# Fitting a nanobody to an archaeal glutaredoxin domain

How does a binder cover a patch of nonpolar side chains while also satisfying a glutamate, a lysine and exposed backbone? That is the problem posed by this site on a glutaredoxin domain-containing protein from a Thorarchaeota archaeon.

Target: MPIGQPFQNLYQQRSSQILQPIRRENVAAVARTEIYTAPECPHSKALKEFLNENKIPYDEKCVLTSPETLGELKEVSGQMAVPVTVIEGEAFVGFDRRAQRRIKRKLGV

Starting nanobody: DVQLQASGGGSVQAGGSLRLSCVASQNIDNDYIVGWYRQVPGSQRERVALILAELPFPAGSVEGRFTISRDNAKNSIYLQMNNLKPEDSAVYYCRAIESDDYWGQGTQVTVSS

Co-folded model of the target and the binder:
Amino acid sequence: MPIGQPFQNLYQQRSSQILQPIRRENVAAVARTEIYTAPECPHSKALKEFLNENKIPYDEKCVLTSPETLGELKEVSGQMAVPVTVIEGEAFVGFDRRAQRRIKRKLGV
Amino acid sequence: DVQLQASGGGSVQAGGSLRLSCVASQNIDNDYIVGWYRQVPGSQRERVALILAELPFPAGSVEGRFTISRDNAKNSIYLQMNNLKPEDSAVYYCRAIESDDYWGQGTQVTVSS
């Protein structure tokens, strides 16, 4: 446990412990996919369908939620476009055929 | 600070058309998400359509009947509403989002049978 920490656990919450706590290794690794979407956007819907079909967990951020979320979109992608997929810090803009191939390669699917 | 003024509401019979306008007090460009929402008393505001950059995204319930557009040179956002139905009756609000979240004061649309 690091000294002077905030806590490991974010997580924490989350609350630690001697750990072989429940659960962590595979869940934490897989939860690294974030997507930025807008409602009624066909490519955002297609992206979600693709991730669900391949059983890739993701956190969805809707750009209408707040100005802060819209600001995040612009910061991670450099442009005003949806969807954006972020995997391990790398942003993939859109969901056309080229973006789909790049995302598939990044995810190993 | 952006102020939005919505207008163009009114009363119309079912099957009719109306065009809503929303004028911003400052330049709003493609860095803003813009849209129209509607609300019936006692319910939450419902999204009707939005534009992100240059692409419109109408809600499914109005797709094919309503068209959202923007004219950045006039700092204006529009909603063309065709084939109106009584269930479209509501107060319509325009919205613009960039570094802050701005709403118009609303314009009433009433569609009678």
């Amino acid at each position: 446990m690091p000294i002077g920490q905030p806590f490991q656990n974010l997580y924490q919450q989350r609350s630690s412990q001697i750990l072989q706590p429940i659960r962590r290794e595979n869940v934490a690794a897989v939860a690294r996919t974030e997507i930025y979407t807008a409602p009624e956007c066909p490519h955002s819907k297609a992206l979600k369908e693709f991730l669900n079909e391949n059983k890739i967990p993701y956190d969805e951020k809707c750009v209408l939620t707040s100005p802060e979320t819209l600001g995040e979109l612009k910061e991670v992608s450099g442009q005003m476009a949806v969807p954006v997929t972020v995997i391990e810090g790398e942003a993939f803009v859109g969901f056309d055929r080229r973006a789909q191939r790049r995302i598939k390669r990044k995810l190993g699917v | 600070d952006v102020q939005l003024q919505a207008s163009g509401g009114g009363s119309v019979q079912a099957g009719g058309s109306l065009r809503l306008s929303c004028v911003a007090s400052q330049n709003i460009d493609n860095d803003y998400i813009v849209g129209w929402y509607r609300q019936v008393p006692g319910s939450q505001r419902e999204r009707v359509a939005l534009i992100l950059a240059e692409l419109p995204f109408p809600a499914g319930s109005v797709e094919g009947r309503f068209t959202i557009s923007r004219d950045n040179a006039k700092n204006s956002i529009y909603l063309q509403m065709n084939n109106l139905k009584p269930e479209d009756s509501a107060v319509y609000y325009c919205r613009a989002i960039e570094s802050d979240d701005y709403w118009g004061q609303g314009t009433q649309v009433t569609v009678s049978s």

All structures and shifts in binding described here are computed; none is measured. Numbering runs sequentially along each chain, not by an antibody scheme. Each step changes binder residues in the current lead, the best design so far.

## The CDR2 and CDR3 contacts

Step 1. What follows from changing Phe57 to Tyr and Ile97 to Leu?

Result: Predicted affinity increases, and this becomes the current lead. Tyr57 in CDR2 still lies against target Glu40, Cys41 and Pro42, and Leu97 in CDR3 against target Leu64 and Pro67, while binder Leu52 loses target Ala81. The added hydroxyl or shifted branch may fit better, but the contacts do not explain the gain.

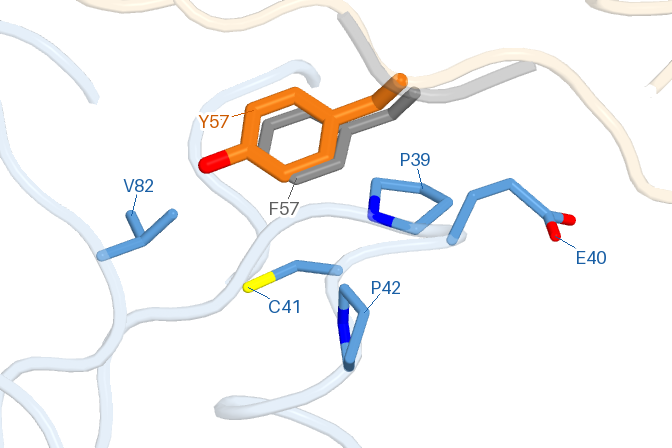
Phe57 to Tyr, with the old side chain gray, the new one orange, and target residues including Glu40, Cys41 and Pro42 blue. Dashes in these pictures mark polar contacts in a single prediction; only those that persist from model to model count as bonds in the text.

Step 2. What about Tyr32 to Phe with Arg95 to Trp?

Result: Predicted binding is far weaker, and no reliable complex emerges. Tyr32 in CDR1 only grazes target Met80, whereas Arg95 in CDR3 hydrogen-bonds to the backbone of target Leu64. A rigid indole probably cannot reproduce that bond.

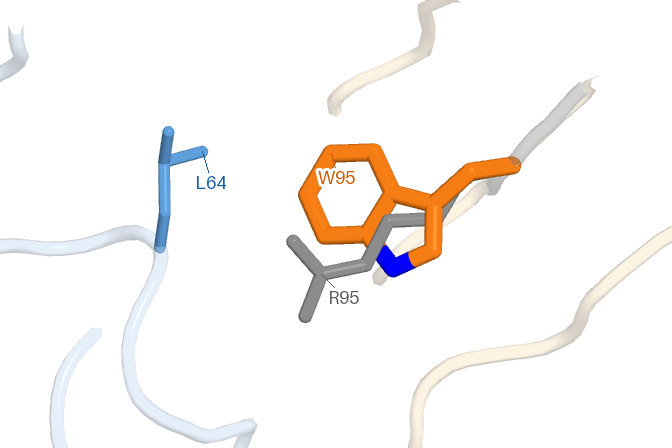
Arg95 to Trp, overlaid on the lead beside target Leu64.

Step 3. How does CDR3 take Glu98 to Val and Ser99 to Leu?

Result: Predicted affinity decreases sharply. Val98 gives up the salt bridge to target Lys74, and both new side chains merely brush the target around Pro67. Binder Asp31 trades its backbone hydrogen bond to Lys74 for a salt bridge, apparently too little compensation.

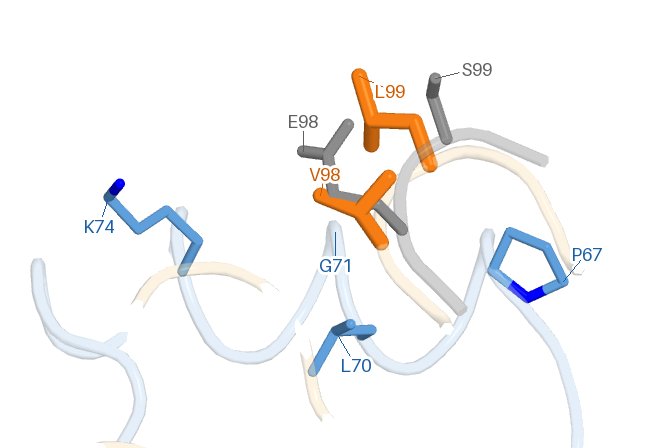
Glu98 to Val and Ser99 to Leu, with target Pro67, Leu70, Gly71 and Lys74.

## The rim and the Leu64 patch

Step 4. What do Asn30 to Thr and Ala59 to Leu do at the rim?

Result: Predicted binding is much weaker. Position 30 in CDR1 loses its faint contact with target Met80. Leu59 in CDR2 settles against target Glu40 while binder Tyr57 loses that contact, suggesting that the two compete for space.

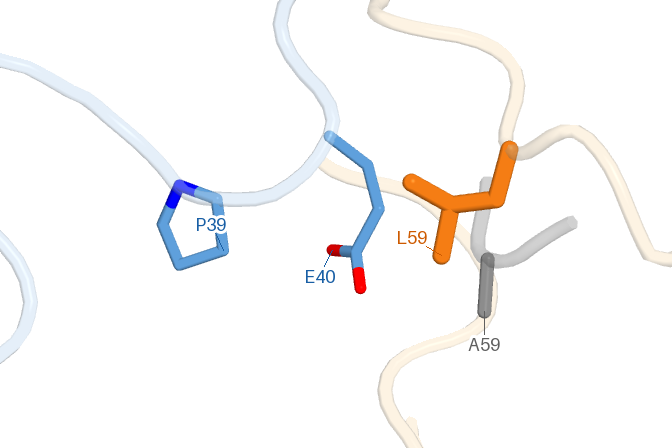
Ala59 to Leu, near target Pro39 and Glu40.

Step 5. What if we change Arg95 to Lys and Glu98 to Tyr?

Result: Predicted affinity decreases greatly, with no dependable structure. Lysine keeps the charge but may miss the backbone of target Leu64, and neutral tyrosine cannot form the salt bridge to target Lys74.

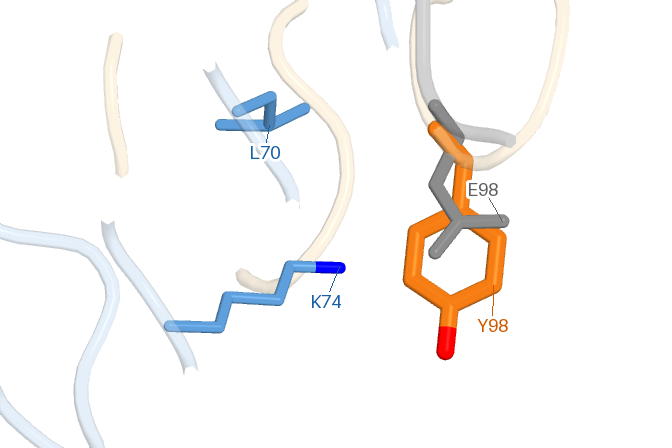
Glu98 to Tyr, near target Leu70 and Lys74.

Step 6. And Ile33 to Leu with Arg95 to Phe?

Result: Predicted binding is far weaker, and the binder's placement is uncertain. Ile33 in CDR1 nestles among target Val63, Leu64 and Leu70, where leucine's shape may fit poorly. Phenylalanine's side chain, meanwhile, has no donor for the Leu64 backbone.

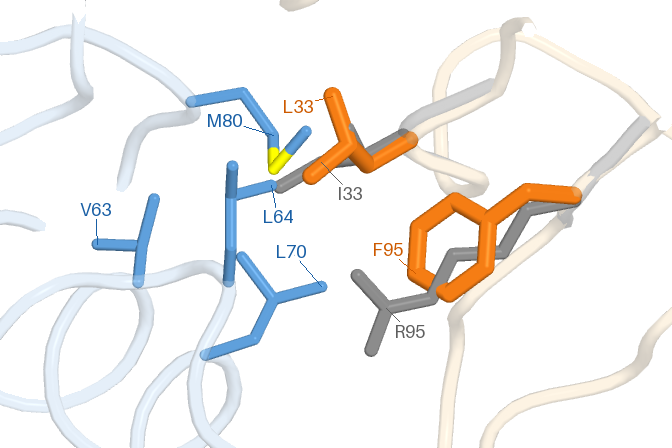
Ile33 to Leu and Arg95 to Phe, overlaid on the lead near target Val63, Leu64 and Leu70.

Step 7. What comes of Asn30 to Phe and Leu97 to Val?

Result: A large decrease in predicted affinity, without a trustworthy complex. The shorter valine may fall short of target Leu64 and Pro67, or the new ring may crowd target Met80.

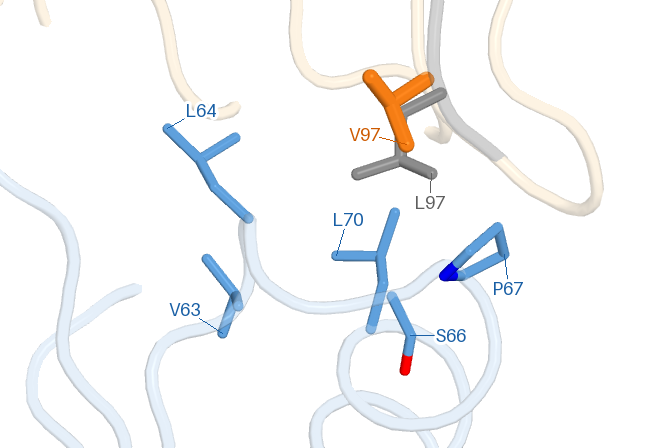
Leu97 to Val, with target Leu64, Pro67 and Leu70.

Step 8. How does CDR2 respond to Leu50 to Ile and Leu52 to Tyr?

Result: Predicted binding is much weaker, and no clear arrangement is found. In the lead, Leu50 meets target Leu64, and Leu52 meets target Met80 and Val82. Altered branching or a bulky ring could spoil this nonpolar fit.

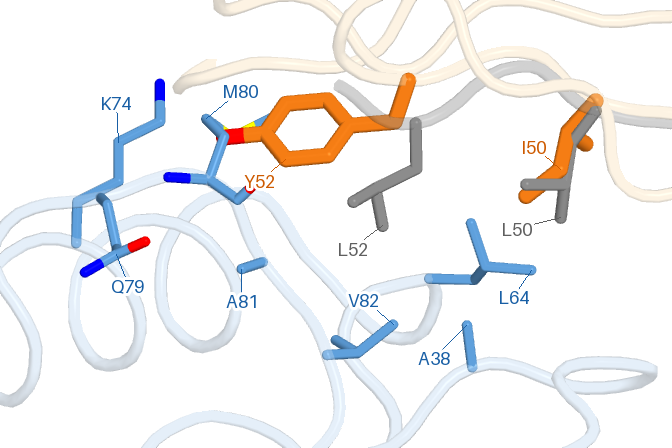
Leu50 to Ile and Leu52 to Tyr, overlaid on the lead near target Leu64, Met80 and Val82.

Step 9. What happens with Ile33 to Lys and Asp100 to Tyr?

Result: Predicted affinity decreases steeply, leaving the structure in doubt. Asp100 in CDR3 only skims target Pro67, so the likelier cause is lysine's charge among nonpolar target Val63, Leu64 and Leu70.

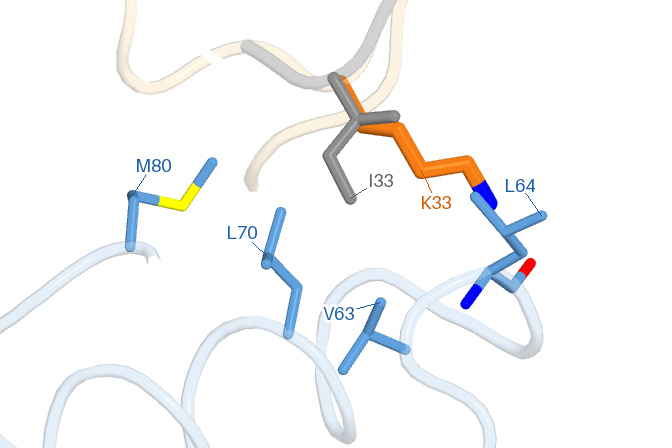
Ile33 to Lys, overlaid on the lead beside target Val63, Leu64 and Leu70.

## Around Cys41 and Met80

Step 10. Where do Tyr57 to Arg and Ala59 to Pro take us?

Result: To far weaker predicted binding, with no credible complex. The ring covering target Glu40, Cys41 and Pro42 is gone, and proline may distort the binder's backbone beside Glu40.

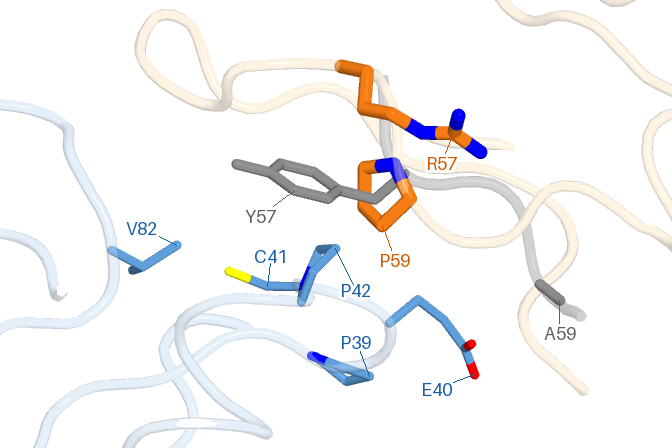
Tyr57 to Arg and Ala59 to Pro, overlaid on the lead near target Glu40, Cys41 and Pro42.

Step 11. What about Tyr32 to His with Ile33 to Thr?

Result: Predicted affinity decreases greatly, and the binder cannot be placed reliably. Threonine keeps isoleucine's branching but offers target Val63, Leu64 and Leu70 less nonpolar surface. Histidine near target Met80 may also contribute.

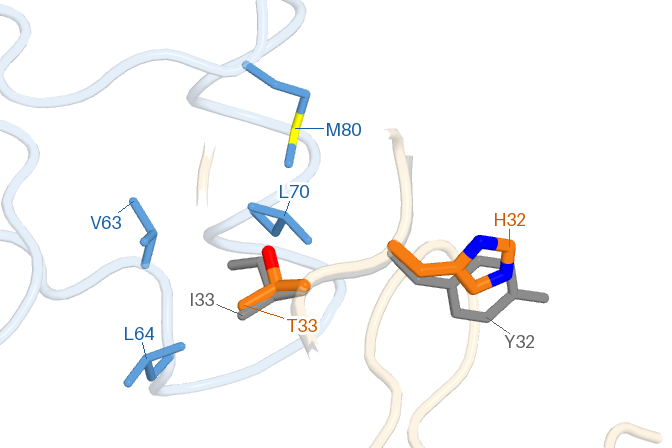
Tyr32 to His and Ile33 to Thr, with target Val63, Leu64, Leu70 and Met80.

Step 12. What follows from Leu52 to Ile and Ala53 to Gly?

Result: Predicted binding is stronger, and both changes enter the current lead. Ile52 keeps target Met80 but loses Val82, Gly53 still only grazes Met80, and binder Asp101 loses target Pro67. These contacts do not explain the gain; perhaps glycine lets the loop relax.

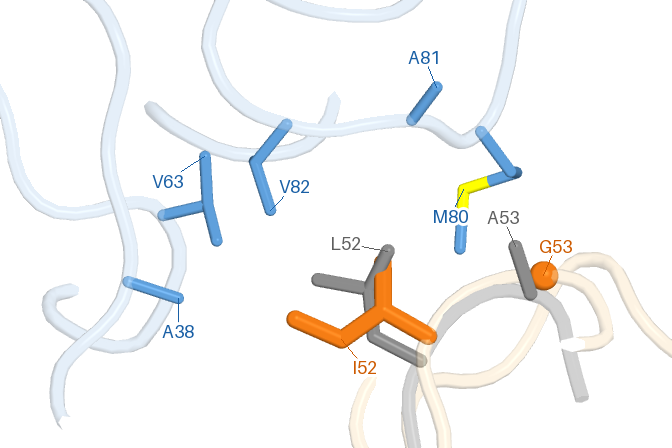
Leu52 to Ile and Ala53 to Gly, near target Met80, Ala81 and Val82.

Step 13. How do Tyr57 to Arg and Ser99 to Arg fare?

Result: Predicted affinity decreases. Arg57 retains target Cys41 but loses Glu40 and Pro42, forming no salt bridge despite the nearby acid. Arg99, like serine, hardly reaches target Pro67, so the missing ring is the likelier cause.

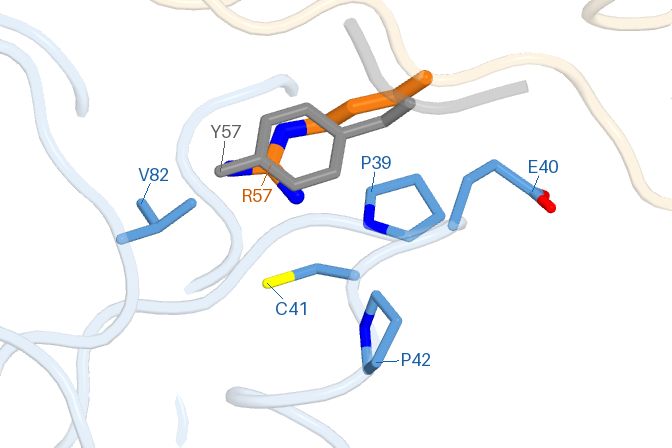
Tyr57 to Arg, beside target Glu40, Cys41 and Pro42.

## The Glu40 edge

Step 14. What if we change Tyr57 to Gly and Pro58 to Asn?

Result: Predicted binding is far weaker. Both new residues only brush target Glu40, and the ring's packing disappears. Binder Ile52 gains target Val82, but this seems not to offset the lost surface and a probably floppier loop.

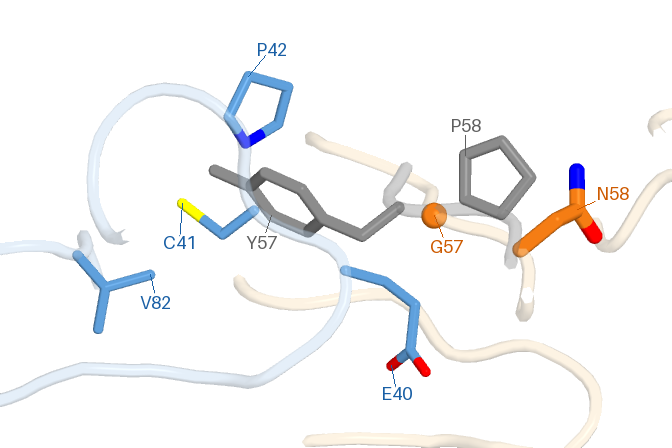
Tyr57 to Gly and Pro58 to Asn, with target Glu40, Cys41, Pro42 and Val82.

Step 15. And Pro58 to Tyr with Asp100 to Gly?

Result: Predicted affinity increases, making this the current lead. As before, position 58 scarcely meets target Glu40, and position 100 scarcely meets target Pro67. The contacts offer no explanation, though loop shape or the removed charge might matter.

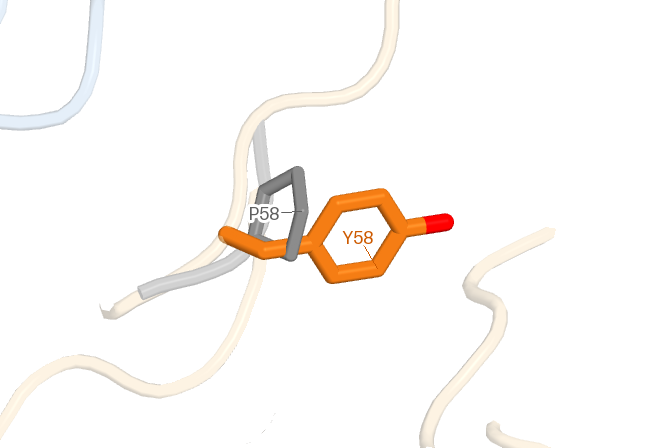
Pro58 to Tyr, with no target residue close enough to draw.

Step 16. What do Tyr57 to Phe and Ala59 to Trp bring?

Result: Much weaker predicted binding. Trp59 hydrogen-bonds to the backbone of target Pro39 and presses on Glu40, but Phe57 keeps only Cys41, and framework Arg47 loses its packing and salt bridge with Glu40. Binder Ile33 also trades target Val63 for Met80. As in step 4, bulk at 59 seems to displace more useful contacts.

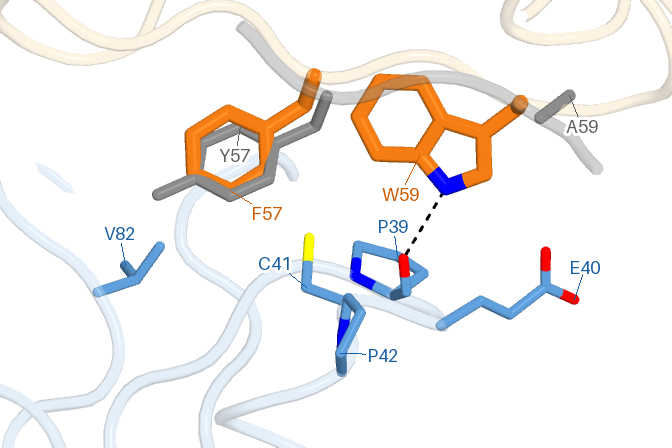
Tyr57 to Phe and Ala59 to Trp, near target Pro39, Glu40 and Cys41.

## From Met80 to Leu64

Step 17. What is the effect of Gly53 to Asp and Tyr58 to Phe?

Result: Predicted affinity decreases. Asp53 now rests on target Met80 and Ala81, while binder Ile52 loses Met80 and Ile33 loses target Val63. Phe58 stays marginal to target Glu40. A carboxylate is plausibly a poor substitute for nonpolar packing.

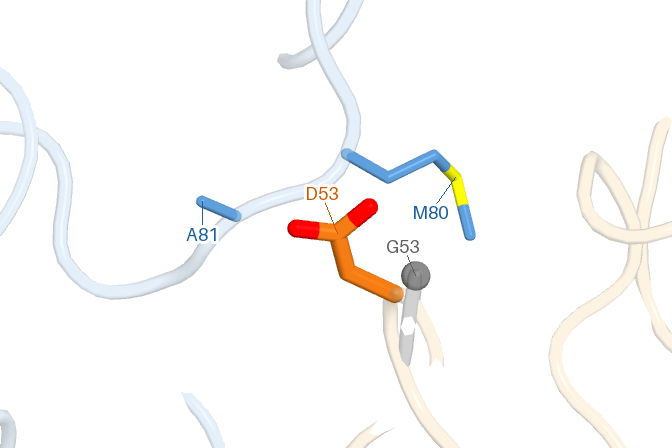
Gly53 to Asp, beside target Met80 and Ala81.

Step 18. What happens with Ile33 to Arg and Arg95 to Lys?

Result: Predicted binding is far weaker, with no convincing complex. Arginine brings charge to nonpolar target Val63, Leu64 and Leu70, and lysine may again miss the Leu64 backbone.

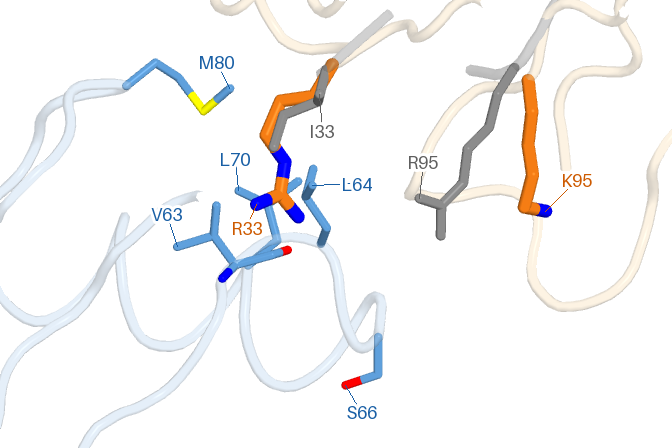
Ile33 to Arg and Arg95 to Lys, overlaid on the lead near target Val63, Leu64 and Leu70.

## The whole interface

The best design comes from step 15 and carries Ile52, Gly53, Tyr57, Tyr58, Leu97 and Gly100. Its interface is confidently modelled, and its predicted binding is far stronger than the starting nanobody's.

Final sequence: DVQLQASGGGSVQAGGSLRLSCVASQNIDNDYIVGWYRQVPGSQRERVALIIGELPYYAGSVEGRFTISRDNAKNSIYLQMNNLKPEDSAVYYCRALESGDYWGQGTQVTVSS

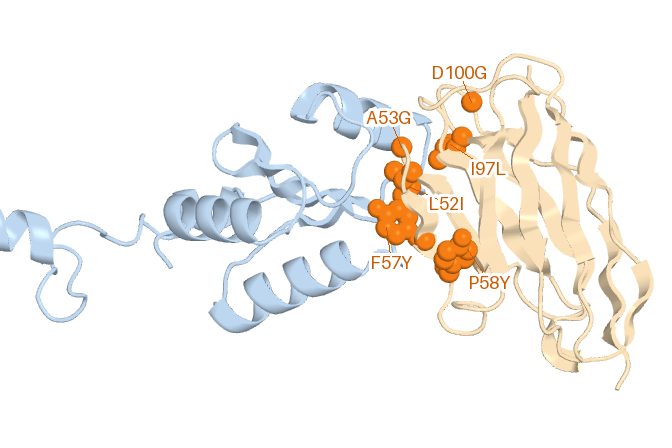
The final complex, with the target pale blue, the binder pale orange and side chains that differ from the start as orange spheres.

So what does this target want? Because the changes come in pairs, each preference is an inference. The predictions favor aliphatic side chains in the middle: binder Ile33, Leu50 and Leu97 around target Leu64, and Ile52 on target Met80. They favor an aromatic ring at 57 over target Glu40, Cys41 and Pro42. They also favor keeping the binder's polar anchors: Arg95 to the Leu64 backbone, Glu98 and Asp31 to Lys74, and Arg47 to Glu40.

The predictions disfavor charge or polarity at 33, replacing Arg95 or Glu98, and enlarging Ala59. Lightly engaged positions such as 53, 58 and 100 leave room for change, but a new contact that displaces an established one tends to accompany weaker predicted binding.